Engineer: The target is UPF0102 protein A3K52_02225 from Candidatus Roizmanbacteria: MMPSSTQVGKLGEKIATDFLTTKGFMIKERNFRTKSGEIDIIAQKDRTIFFIEVKTRVGIKKGKPYESVTPRKLSHLKHTSELYVLQNNLKTYKLSLNVISIILSKDQKVQKLDYFDDVML

The starting binder is a nanobody, numbered sequentially along its chain: QVQLVESGGGSVQAGGSLRLSCAASGSIFDSFQFGWYRQAPGKQRELVAAITNEETTLYADFVKGRFTISRDNAKNTVYLQMNSLKPEDTAVYYCKAQYLRIIMILGHDAYWGQGTQVTVSS

Where does it sit?

Analyst: It covers the target's D114–F116 strand and the loop running on to L121. CDR2 also meets the target's Y66–V69 loop, and CDR3 reaches F19 and F25. Every structure and effect here comes from computation rather than measurement.

Engineer: The binder's I105, in CDR3, has no steady target contact. Does I105L impair binding?

Analyst: No, predicted binding is left intact. Leucine finds no lasting partner either, which probably explains the indifference. The starting design remains the incumbent, the best so far.

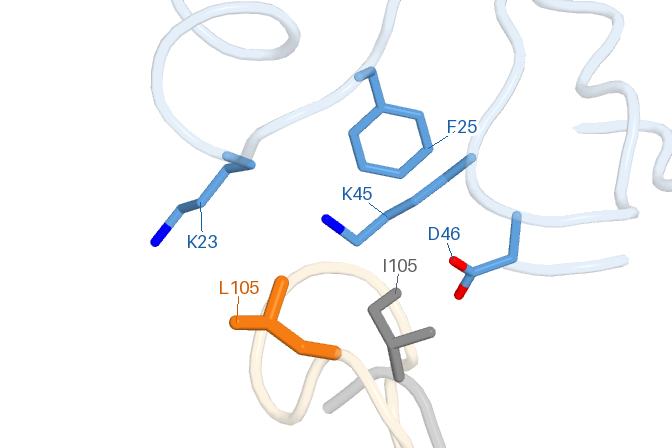
I105L near target K23, F25, K45 and D46, with the old side chain gray, the new one orange and target residues blue. Only one of the repeated predictions is pictured each time, with dashes for its possible hydrogen bonds; the text goes by what most predictions agree on, which may be fewer bonds.

Engineer: L58, in CDR2, rests against target E67, S68, V69, F116 and V119. Is binding worse or better with L58T?

Analyst: Worse, in the prediction, so the incumbent stays. The variant has no reliable placement, but threonine is plausibly too short and polar for this largely hydrophobic patch.

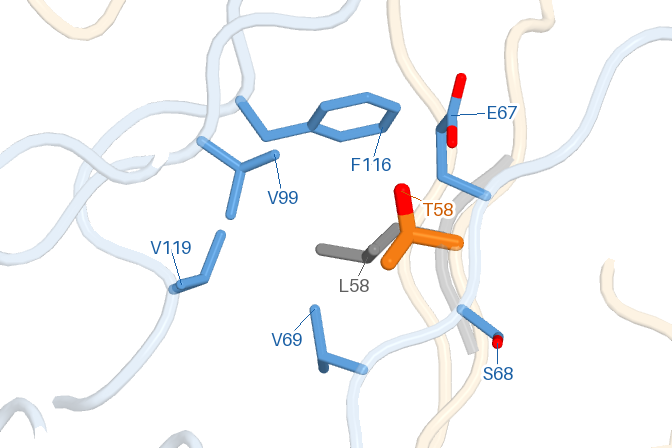
L58T on the earlier pose, among target V69, V99, F116 and V119.

Engineer: Hypothetically, would L58R, replacing that same leucine, make the binder worse or better?

Analyst: Worse, as modelled, and it is dropped. Its position on the target is uncertain. Arginine has the length but would likely bury a charge among nonpolar groups.

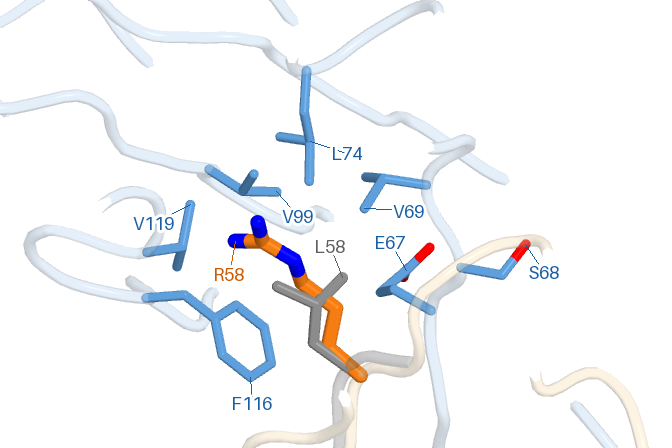
L58R on the earlier pose, among target E67, V69, L74 and F116.

Engineer: L100, in CDR3, only grazes target Y115 and D117. Should I prioritize L100Q?

Analyst: Yes, predicted binding rises, making this the incumbent. Glutamine hydrogen-bonds to the backbone of Y115. Its amide apparently satisfies a polar group on the strand, which leucine cannot do.

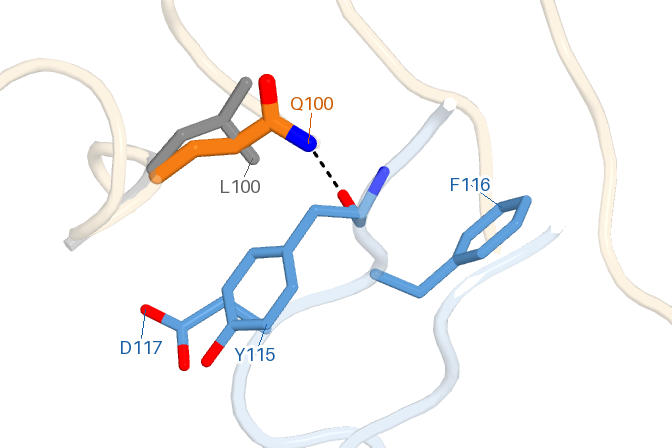
L100Q beside target Y115, F116 and D117.

Engineer: Q33, in CDR1, touches target F116 and D117 and hydrogen-bonds to D117's backbone. T57, in CDR2, bonds to the backbone of target P65 and E67. Sort Q33N with T57K: stronger binder, weaker or no change.

Analyst: Weaker, by prediction, and neither is kept. No dependable pose emerges. Asparagine may fall short of D117, or lysine may disturb the backbone pairing; the two cannot be separated.

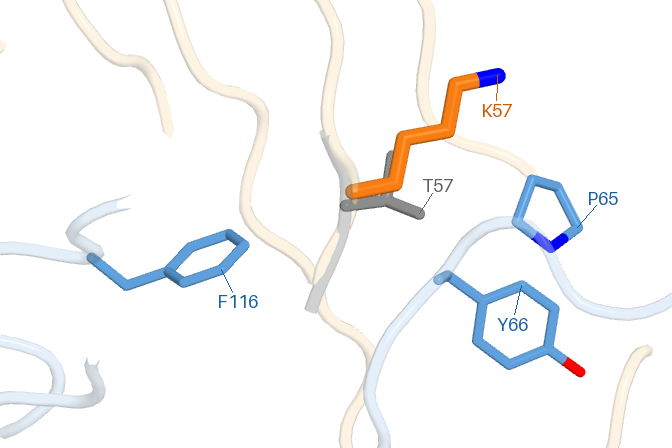
T57K near target P65, Y66 and F116.

Engineer: The binder's Q100 holds the backbone of target Y115. Does Q100V impair binding?

Analyst: Yes, predicted binding is impaired, so glutamine stays. The variant's placement is unreliable, but valine, like leucine, has no side-chain group for that hydrogen bond, the likely reason both trail glutamine.

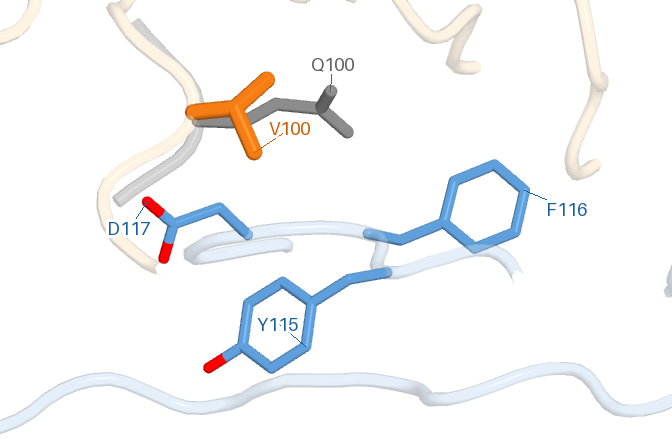
Q100V beside target Y115, F116 and D117.

Engineer: In the incumbent's CDR3, I105 now touches target K45, while H108 has no steady partner. Is binding worse or better with I105A plus H108R?

Analyst: Better, as computed, and both carry forward. Neither new residue holds a contact. Elsewhere, binder Q100 gains packing on Y115, and I102 on F50 and N98, while Y37 loses its packing on V119. CDR3 may settle differently, but neither substitution can be credited alone.

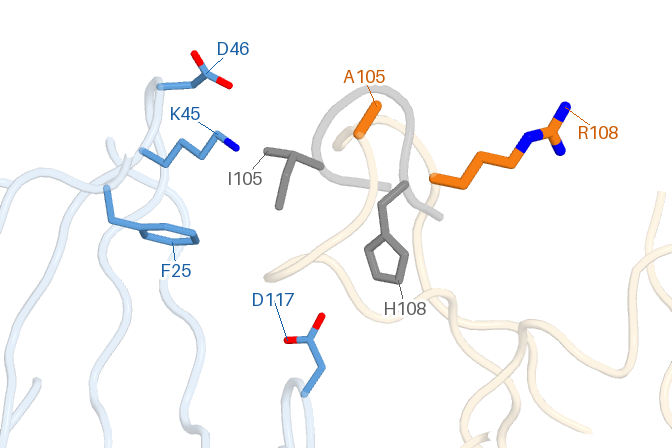
I105A and H108R with target F25, K45, D46 and D117.

Engineer: I102, in CDR3, nestles against target F19, F25, F50, N98 and Y115; A110 has no regular contact. Hypothetically, would I102F with A110S be worse or better?

Analyst: Worse, in the model, and both are dropped. Phenylalanine keeps F19, F25 and Y115 and adds K23, but loses F50 and N98. Serine engages nothing, and binder T52 and E54 lose contact with D114. The ring may fit less deeply, though A110S could share the blame.

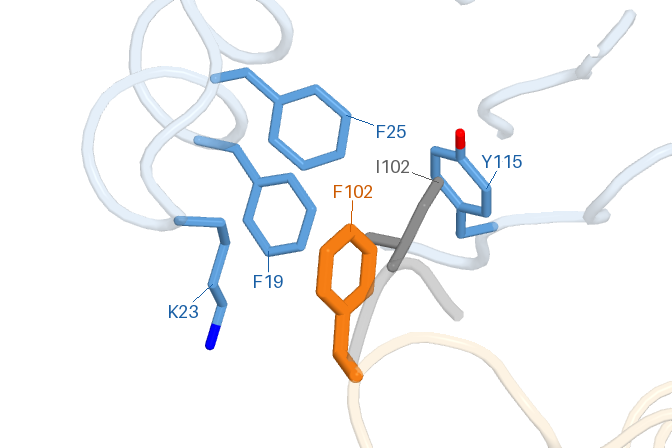
I102F against target F19, K23, F25 and Y115, with the old binder overlaid on the new pose.

Engineer: In CDR2, A50 touches target F116, while T56 hydrogen-bonds to K112 and D114 and lies against D114 and F116. Should I prioritize A50G with T56L?

Analyst: No, predicted binding falls sharply, and the incumbent stands. There is no trustworthy pose. Glycine removes a packing methyl group and leucine adds nonpolar bulk beside charged residues; either could be responsible.

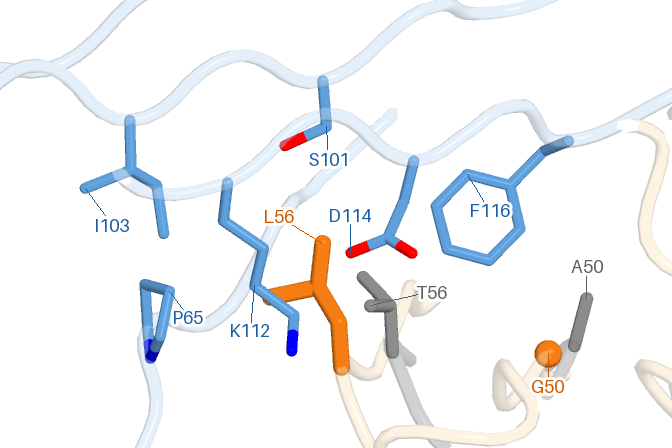
T56L and A50G near target P65, K112, D114 and F116.

Engineer: R101, in CDR3, forms salt bridges with target D117 and D118 and hydrogen-bonds to S96 and D117. Sort R101H: stronger, weaker or no change.

Analyst: A weaker predicted binder, so arginine stays. Histidine keeps no steady contact, and binder Q100 loses its packing on Y115. Shorter and mostly neutral, histidine seems unable to bridge the two aspartates.

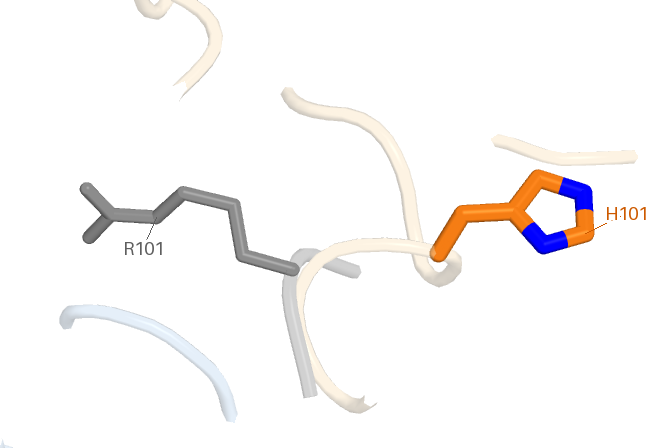
R101H with the old binder overlaid on the new pose and no target residue close enough to draw.

Engineer: Binder A50 touches target F116, and I103, in CDR3, lies against Y115 and bonds to it through its own backbone. Does A50I with I103T impair binding?

Analyst: No, it improves predicted binding and becomes the incumbent. I50 reaches V119, while T103 leaves Y115. Binder I102 gains K23, and G107's backbone bonds to K94, though T52 lets go of D114. Extra hydrophobic filling at 50 is a plausible reason, but no variant isolates it.

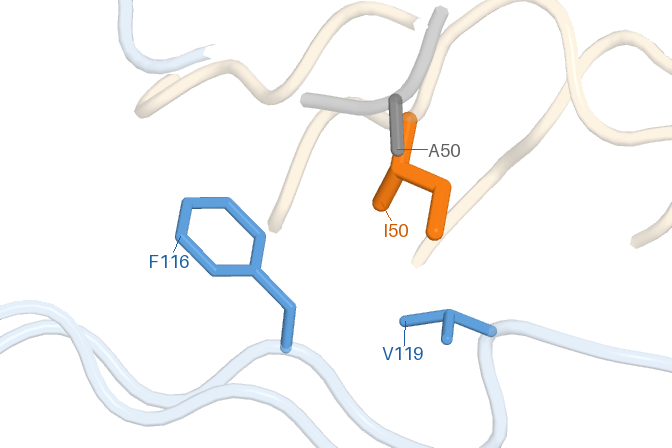
A50I beside target F116 and V119.

Engineer: Binder L58 now sits among target E67, S68, V69, V99 and F116. Is binding worse or better with L58D?

Analyst: Far worse, by prediction, so leucine stays. No credible pose forms. Aspartate would put a negative charge against nonpolar residues and near E67. Together with threonine and arginine, it suggests this spot needs hydrophobic bulk.

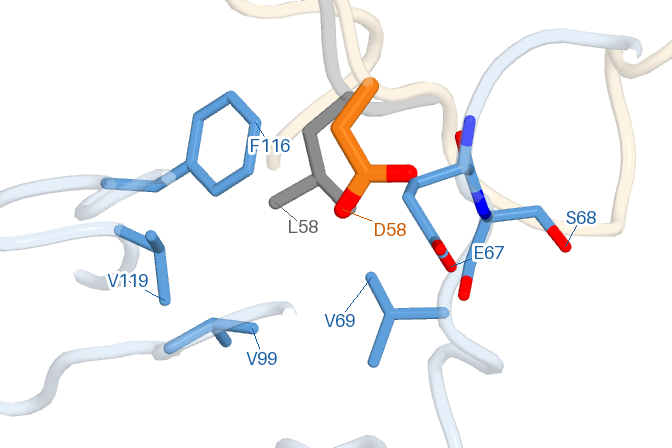
L58D on the earlier pose, among target E67, V69, V99 and F116.

Engineer: Binder T56 now only leans on target D114. Hypothetically, would T56G make the binder worse or better?

Analyst: Better, as modelled, giving a new incumbent. Glycine just brushes K112, D114 and F116, and binder E54 no longer sits close to the like-charged D114. Losing the side chain may let CDR2 ease that repulsion.

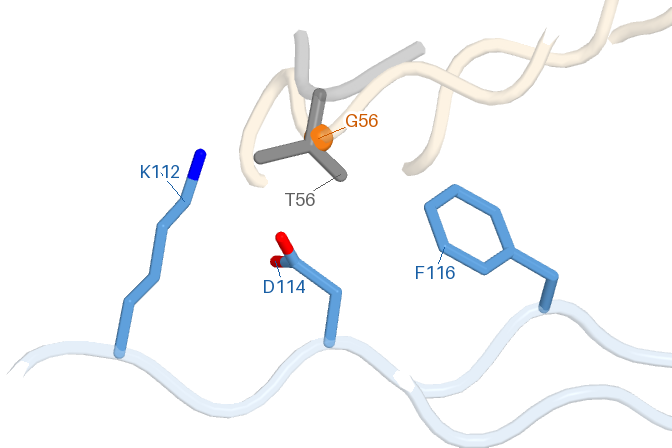
T56G near target K112, D114 and F116.

Engineer: G56 makes only those glancing contacts. Should I prioritize G56I?

Analyst: No, predicted binding falls, and glycine stays. Isoleucine touches target P65, D114 and F116, but binder E54 returns toward D114, I50 loses F116 and L58 loses V99. Bulk here seems to displace more useful packing.

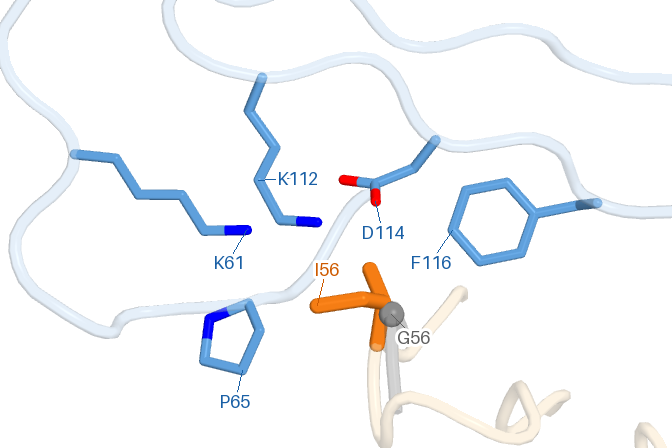
G56I among target K61, P65, K112, D114 and F116.

Engineer: Binder Q33 still rests on target D117 and bonds to its backbone. Sort Q33H: stronger, weaker or no change.

Analyst: Weaker, as computed, so it is dropped. Histidine only skims Y115 and D117, and binder R101 loses its S96 hydrogen bond and D117 salt bridge. Glutamine probably helps hold that polar network in register.

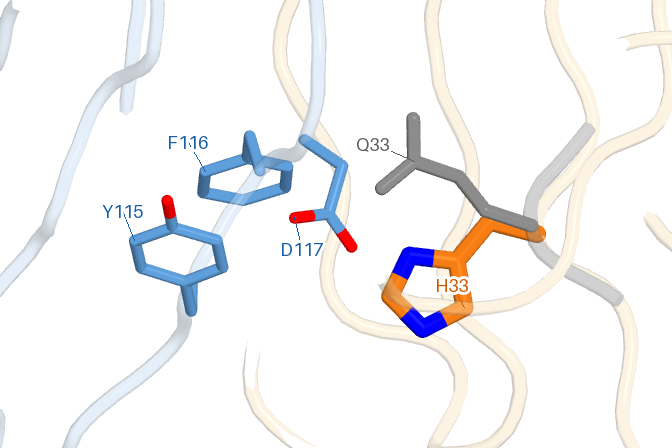
Q33H beside target Y115, F116 and D117.

Engineer: Binder L58 contacts target E67, S68, V69, V99 and F116, while I102 contacts F19, K23, F25 and Y115. Does L58D with I102F impair binding?

Analyst: Yes, predicted binding is severely impaired, with no settled pose, and the incumbent stays. L58D alone already shows a large drop, so this says little about phenylalanine.

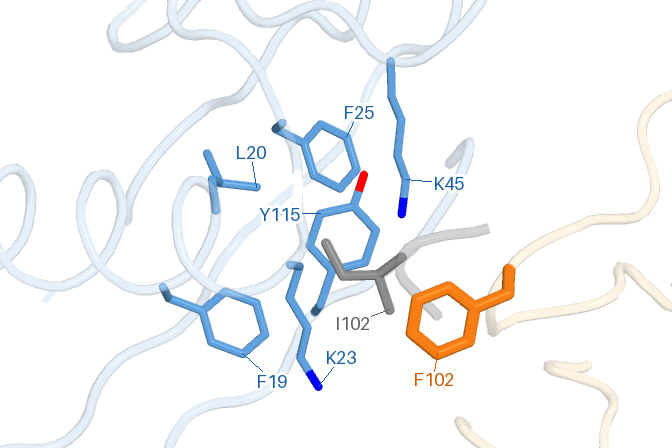
I102F on the earlier pose, near target F19, K23, F25 and Y115.

Engineer: Which design comes out best?

Analyst: The one carrying A50I, T56G, L100Q, I103T, I105A and H108R. Its modelled interface is confident, and its predicted binding is far better than the starting design's.

Its sequence is: QVQLVESGGGSVQAGGSLRLSCAASGSIFDSFQFGWYRQAPGKQRELVAIITNEEGTLYADFVKGRFTISRDNAKNTVYLQMNSLKPEDTAVYYCKAQYQRITMALGRDAYWGQGTQVTVSS

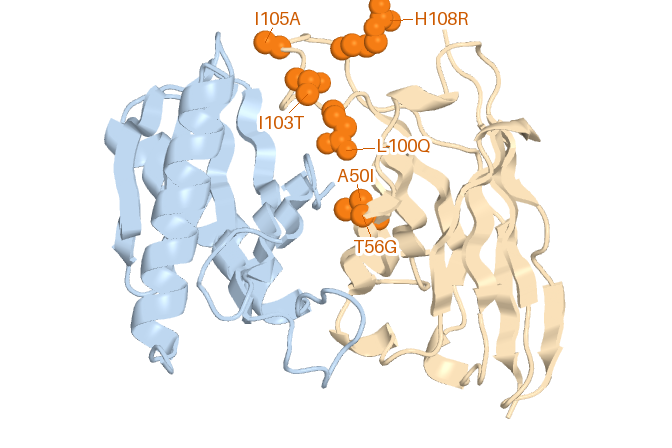
The whole final complex, target pale blue and binder pale orange, with side chains that differ from the start as orange spheres.

Engineer: What does this target want from a binder?

Analyst: The predictions favor a hydrophobic core with well-placed polar anchors. Leucine at binder 58 covers target V69, V99 and F116. Isoleucine at 50 meets F116 and V119, and isoleucine at 102 meets F19, F25 and Y115, though those two positions are only changed in pairs.

For anchors, they favor glutamines at binder 33 and 100, bonding to the backbone of target D117 and Y115, and arginine at 101, pairing with D117 and D118. Binder K96 also bridges to D118, and Y59 and D61 pair with the backbone of the target's E67–V69 stretch, but these go untested. Position 56 does best as glycine.

They disfavor polar or charged residues at 58, bulk at 56, nonpolar side chains at 100, and histidine at 33 or 101.